Editing a minibinder against a Pantoea acetyltransferase

The target was a GNAT family N-acetyltransferase from Pantoea: MRFVSYEWPDKVEDDFANQIALELKESRSPFDPLSGVRAVMLGISNEKAEGVRITLLVEGEQVLGYALYTVSEFKDIYVLQEHRNNRYADKLLDEAKQWYRSNGTSEVEITIASTEQARRFWEHRAIHGGMGESRLLIEED

The starting design was a minibinder of 74 residues: MTPRERFRAKFNALSEALQRELVEKFNSGRLSPLDALAGLELTSEEDMRAFLDWVARKRRENGGRVNIEDYIRA

Here is the predicted structure of the unmutated complex.
């Protein structure tokens, strides 16, 4: 089990990108607000995605999940349906946190999907402000 | 086919529910032009340029407002 990371203008390699694209076609609306930035990082669109990073959790040749983020915002975390496990999401979050630490980042904004699963995942992992502002604390090693 | 004809063909191939979702999200500003193109699988430079140029022009003409149905109909 390993992490593979890409930062624009580098793109997810074709085999991994296809696995993610096929999964999301069945599990997400094609008109998700993140569809454009995902298309760029998956190599489908030639638009710019300045500062965007995607980290994959991979076992053998299978993508288990991904995290999508910038230095200022944690945008998305997703575990493919066949591999649903909160440990995989936590592994991706910890890897992204390590990257944030290396950049001197102590806290970032997050947008929490309006699903019960996303709410449960973030409930005890993020700091929730009074009117829906949620932040991810990047603790020191 | 022209970029607009390809856009219309992709839109018309969507279910009615997805058609409504695209129109509502785009017209309310909850879906960007690039996100709309990605969802329709219109990622060629020609298709992206045509739509983005149209949106920019309509925003200038209409005080920032754009109705995506105007691109879909003739």
């Amino acid at each position: 089990m390993r992490f593979v990371s890409y930062e624009w203008p580098d793109k997810v390699e074709d085999d991994f990108a296809n696995q993610i694209a096929l999964e999301l076609k069945e599990s997400r609306s094609p008109f998700d607000p993140l569809s454009g930035v995902r298309a760029v990082m998956l190599g489908i669109s030639n638009e710019k995605a300045e500062g965007v990073r995607i980290t994959l959790l991979v076992e053998g040749e299978q993508v288990l999940g991904y995290a999508l983020y910038t230095v200022s915002e944690f945008k998305d975390i997703y575990v493919l349906q066949e591999h649903r496990n909160n440990r995989y999401a936590d592994k991706l979050l910890d890897e992204a946190k390590q990257w944030y630490r290396s950049n001197g980042t102590s806290e970032v904004e997050i947008t929490i999907a309006s699903t019960e699963q996303a709410r449960r995942f973030w409930e005890h992992r993020a700091i929730h402000g009074g009117m829906g502002e949620s932040r991810l604390l990047i603790e020191e090693d | 086919m022209t970029p607009r004809e390809r856009f219309r063909a992709k839109f018309n191939a969507l279910s009615e529910a997805l058609q409504r979702e695209l129109v509502e999200k785009f017209n309310s500003g909850r879906l960007s032009p690039l996100d709309a193109l990605a969802g329709l699988e219109l990622t060629s430079e020609e298709d992206m340029r045509a739509f983005l140029d149209w949106v920019a022009r309509k925003r200038r003409e209409n005080g920032g407002r754009v109705n995506i149905e105007d691109y879909i109909r003739a």

The site ran from a target loop, S29 to P33, along the following helix to a second loop carrying I44, S45 and E47. Binder leucines 14, 18, 22, 31 and 40 gathered around the target's aromatic F31, while binder L34, T43 and M48 met the second loop. All structures and binding outcomes here were computed, not measured. Each step was made on the best design so far, called the working design, and compared with it.

Step 1, L18E+E41G, was predicted to weaken binding. Binder L18 had rested against target P30 and F31, and E41 had formed a salt bridge with target K25. The variant could not be placed reliably. A charge among nonpolar rings is a plausible cause, though the bridging side chain went too.

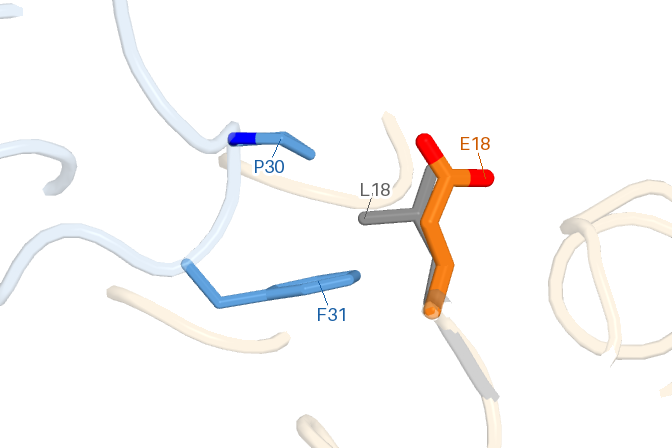
L18E overlaid on the earlier pose, with the old side chain gray, the new one orange, and target P30 and F31 blue. Dashes in these pictures mark polar contacts in a single prediction; the discussion ignores those that don't recur across predictions.

Step 2, E21D+M48S, was computed to be favorable. The shorter D21 lost a hydrogen bond to target S29 and only grazed F31, while S48 gave up methionine's packing against target E47. These losses do not explain the gain, but both edits entered the working design.

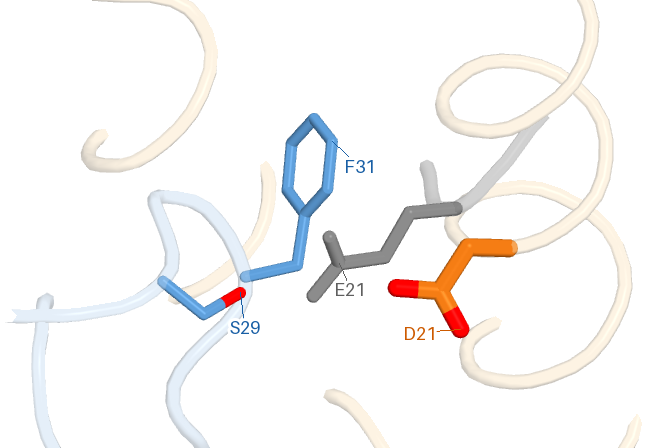
E21D beside target S29 and F31.

Step 3, K25F+D35E, was predicted to weaken binding greatly. Binder K25 and D35 had hydrogen-bonded to the target backbone at F31 and G36, respectively. No dependable pose emerged, but phenylalanine lacks lysine's donor group, and the longer glutamate may have overshot aspartate's place.

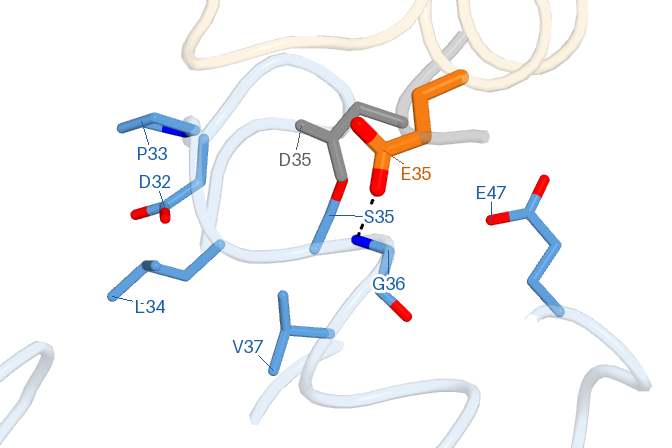
D35E near target residues D32 to V37 and E47.

With L18F+E41R, step 4 was predicted to bind far more weakly. Its placement was uncertain. Phenylalanine may have crowded target P30 and F31 where leucine had fitted, and arginine reversed the charge that had paired with target K25.

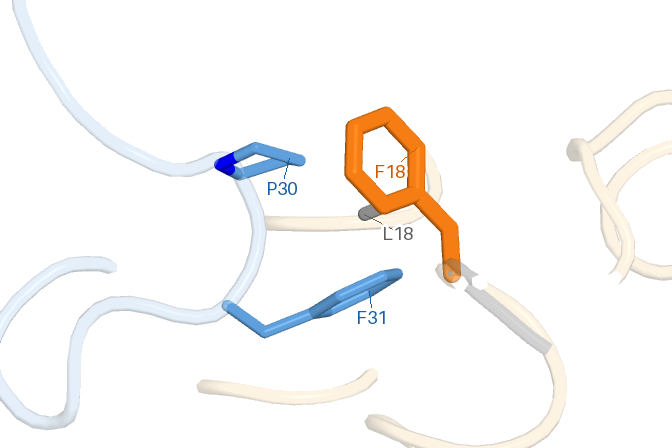
L18F superimposed on the earlier pose, beside target P30 and F31.

Step 5, L34E+T43K, was computed to be strongly unfavorable. Binder L34, in helix 3, had lain against target G36 and E47, and T43 had packed and hydrogen-bonded at target I44. The new contacts were unresolved, although repulsion between the added glutamate and target E47 would be a reasonable guess.

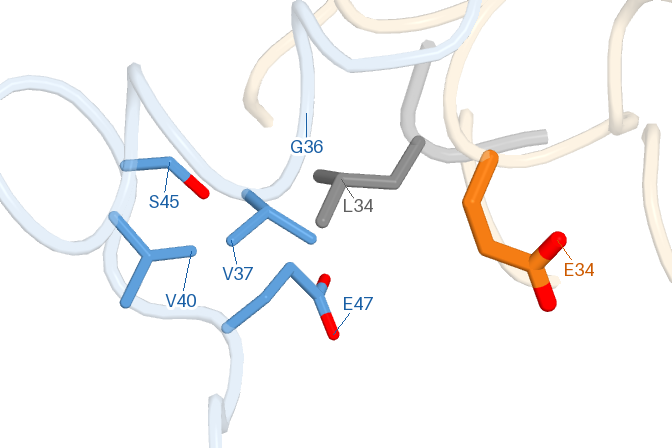
L34E with target G36, V40, S45 and E47.

In step 6, L34V+E45H was predicted to weaken binding sharply. Binder E45 had made no lasting target contact, so suspicion falls on valine, perhaps too short to reach target G36 and E47 as leucine had. With paired edits and no trustworthy pose, that remained an inference.

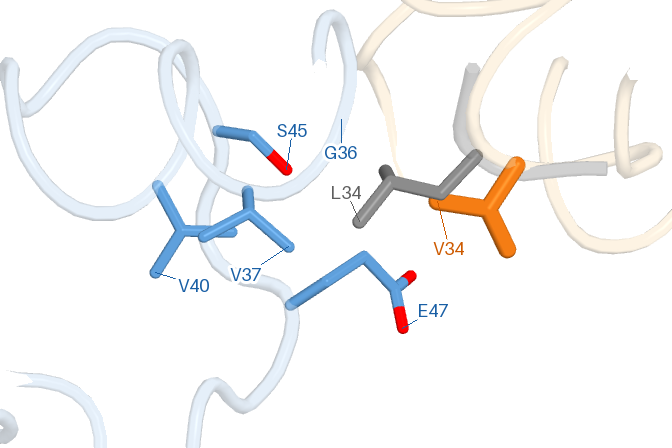
L34V with target G36, V40, S45 and E47.

Step 7, A38V+L52M, was predicted to strengthen binding greatly. In helix 3, V38 kept alanine's contact with target S35 and also reached A39. In helix 4, M52 settled against target E47, which leucine had only brushed. Binder D35 gained a backbone hydrogen bond to target S35, while E41 lost its salt bridge and T43 its packing on target I44. Better filling of the interface apparently outweighed those losses, and both edits were kept.

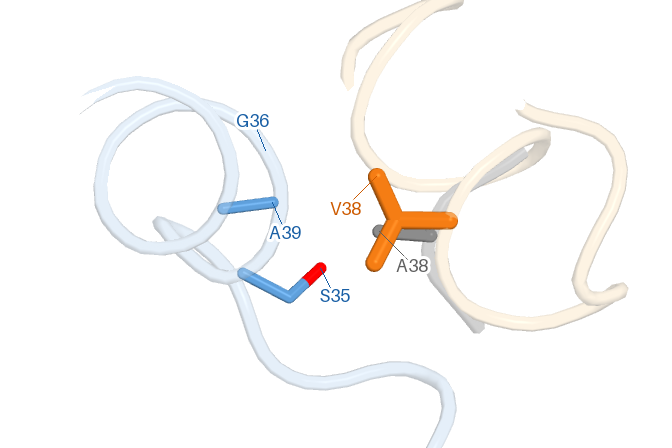
A38V beside target S35, G36 and A39.

L18I+G39M, in step 8, was computed to be highly unfavorable. Binder L18 had pressed on target P30 and F31, with G39 just touching them, and the variant found no convincing position. Isoleucine's branch near the backbone, or methionine's bulk in place of glycine, could have spoiled a close fit.

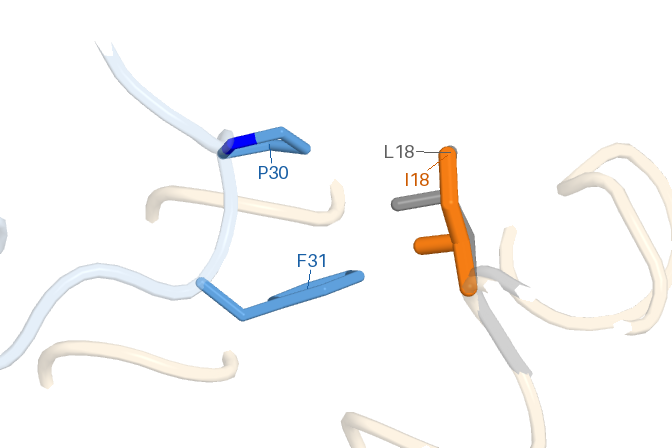
L18I laid onto the earlier pose, near target P30 and F31.

Step 9, K25S+L34H, was predicted to bind more weakly. H34 preserved the packing on target G36 and E47 and added a hydrogen bond to S45, and binder E41 regained its salt bridge. However, S25 lost lysine's bond to the target F31 backbone, and M52 stopped packing on target E47. Those losses presumably mattered more.

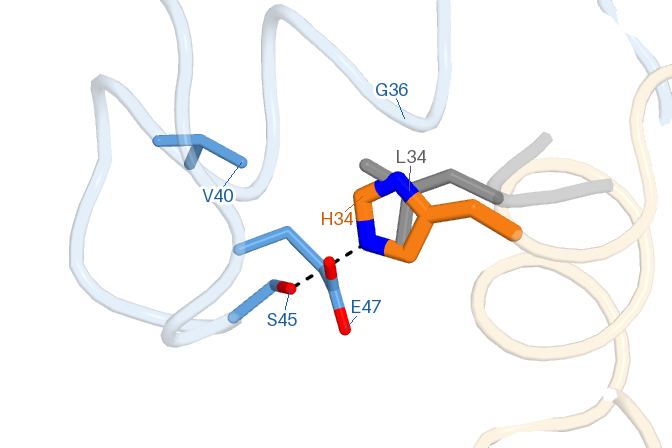
L34H among target G36, V40, S45 and E47.

In step 10, D21E+M52Y was predicted to bind more tightly. The restored E21 hydrogen-bonded to target S29 and lay against F31, both of which aspartate had only skimmed. Y52 kept the packing on target E47 and added a hydrogen bond, as suits a ring with a hydroxyl tip. Either edit could have helped, and both joined the working design.

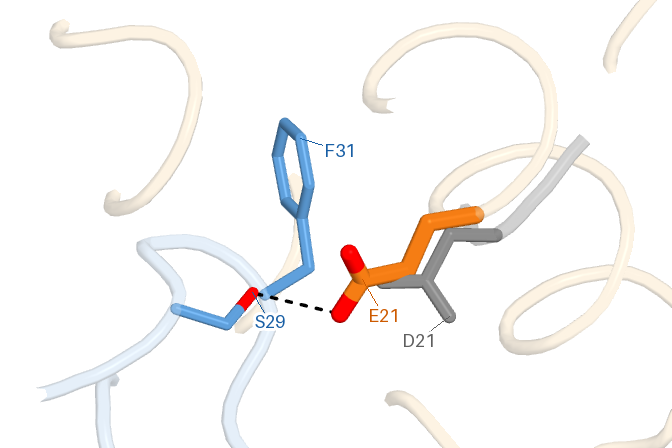
D21E beside target S29 and F31.

Step 11, E21N+R30M, was computed to be unfavorable. The shorter, neutral N21 traded the hydrogen bond to target S29 and the packing on F31 for glancing contacts. Binder position 30 hardly met target P33 before or after, making position 21 the likelier cause.

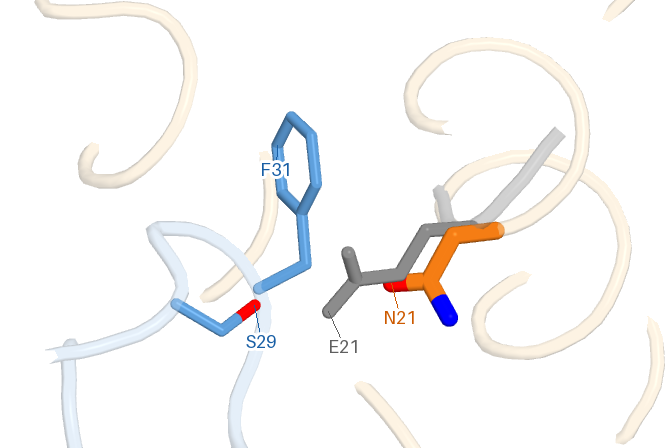
E21N beside target S29 and F31.

Step 12, L31A+D35H, was predicted to weaken binding severely. Binder L31 had stretched from a loop across target F31, D32 and P33, while D35 had met P33, S35 and G36. No clear pose survived. Alanine probably covered too little surface, and histidine may have been too bulky.

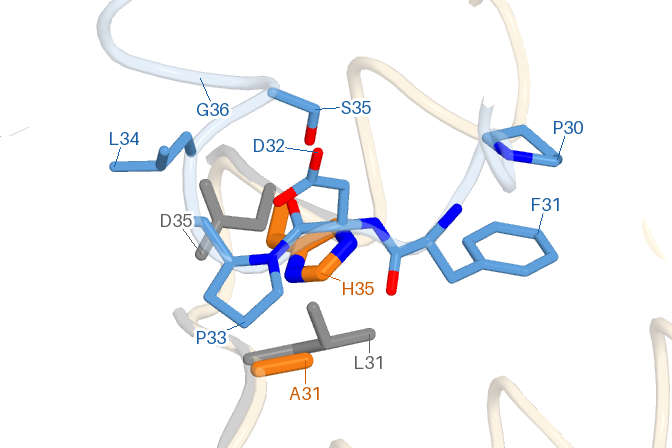
L31A+D35H overlaid on the earlier pose, along target P30 to G36.

For step 13, K25M+E41P was computed to be very unfavorable. Methionine could not supply lysine's hydrogen bond to the target F31 backbone. Binder E41 had by now only grazed target K25, but proline might have distorted the binder's loop. The modelled complex was too uncertain to tell.

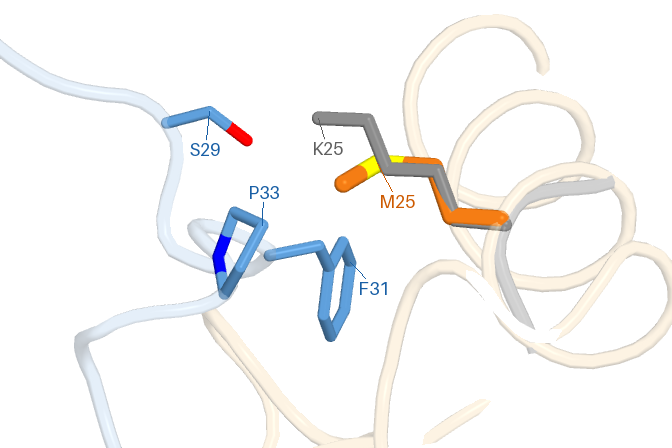
K25M superimposed on the earlier pose, with target S29, F31 and P33.

Step 14, D35E+A36M, was predicted to bind much more weakly. E35 still leaned on target P33 but lost the hydrogen bonds to S35 and G36, while M36, like alanine, scarcely reached target F31. Binder L18 also lost its packing on target P30, and E21 its hold on S29 and F31, suggesting that the larger side chains had shifted the binder.

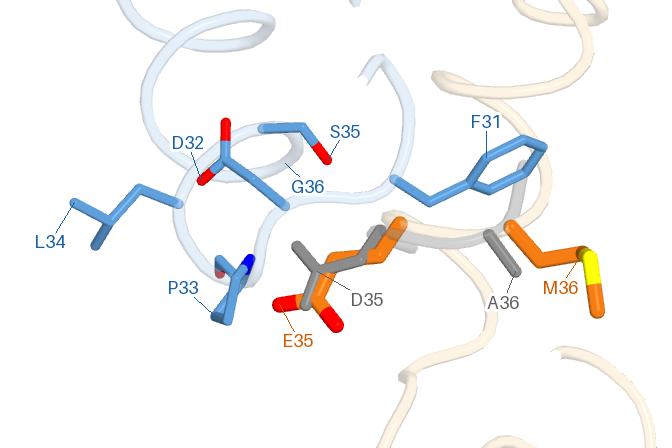
D35E+A36M along target F31 to G36.

In step 15, L34R+G39I was predicted to weaken binding by a wide margin. A long, charged side chain replaced the leucine against target G36 and E47, and a branched one replaced the glycine beside target P30 and F31. Either could have caused crowding, though the new arrangement was unresolved.

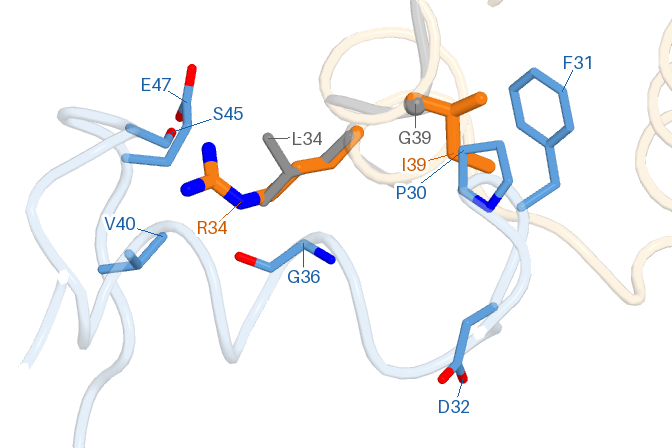
L34R+G39I laid onto the earlier pose, near target P30, F31, G36 and E47.

Step 16, L34F+D35L, was computed to be strongly unfavorable. A rigid ring replaced leucine at target G36 and E47, and position 35 lost its polar side chain beside target S35 and G36. The variant had no reliable placement, but it may have left target backbone groups without a hydrogen-bond partner.

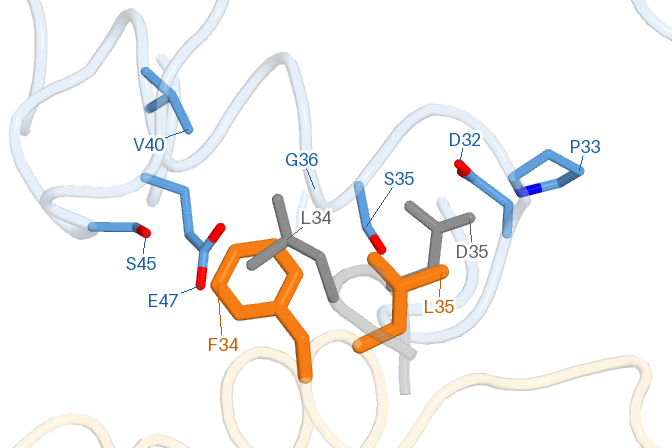
L34F+D35L with target P33, S35, G36 and E47.

Step 17, L22P+Y52H, was predicted to leave binding about unchanged. P22 still touched target F31 as leucine had, despite proline's tendency to disturb helices. H52 matched tyrosine's packing and hydrogen bond at target E47, and binder S48 gained a hydrogen bond there too. Neither edit was carried forward.

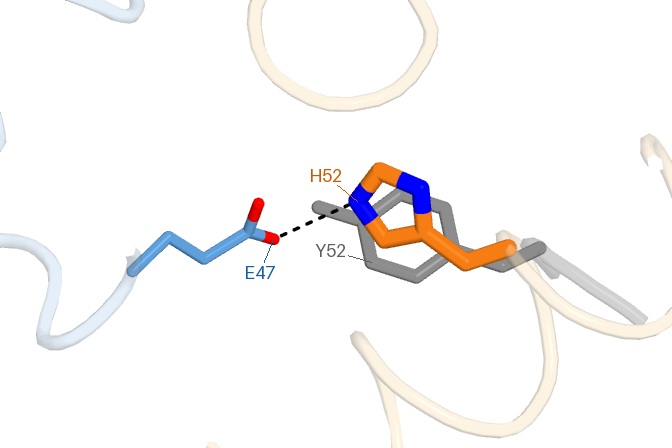
Y52H beside target E47.

The best design came from step 10 and was predicted to bind far more tightly than the start, with a confidently modelled interface. With E21 restored, its net edits were A38V+M48S+L52Y: MTPRERFRAKFNALSEALQRELVEKFNSGRLSPLDALVGLELTSEEDSRAFYDWVARKRRENGGRVNIEDYIRA

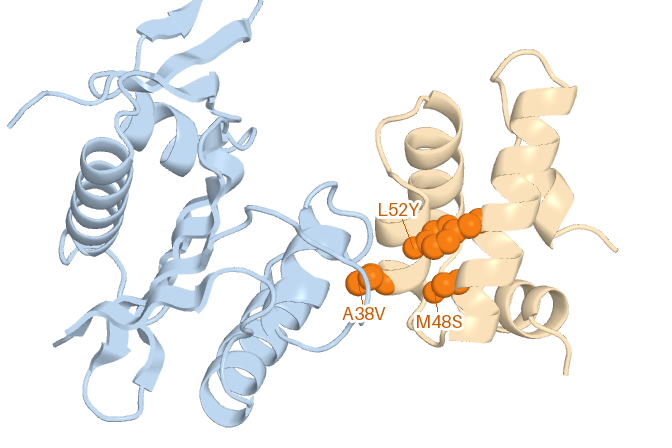
The final complex, with the target pale blue, the binder pale orange, and side chains that differ from the start as orange spheres.

The predictions favored a nonpolar cradle for target F31, built from binder leucines 14, 18, 22, 31 and 40, although proline was tolerated at 22 in one pairing. Around it, they favored binder K25 and D35 for hydrogen bonds to the target backbone. Binder E21 had the length to reach target S29, but the case for it was weaker, since aspartate also appeared in an improved design. Further along, they favored leucine at binder position 34, valine at 38 against target S35 and A39, and a ring at 52 able both to pack and to hydrogen-bond with target E47, with a small serine at 48.

The predictions argued against replacing binder L18, K25, L34 or D35, even with close relatives where those were tried, and against adding bulk at G39. The salt bridge to target K25 appeared dispensable. Because every edit came with a partner, these preferences for single positions remain inferences.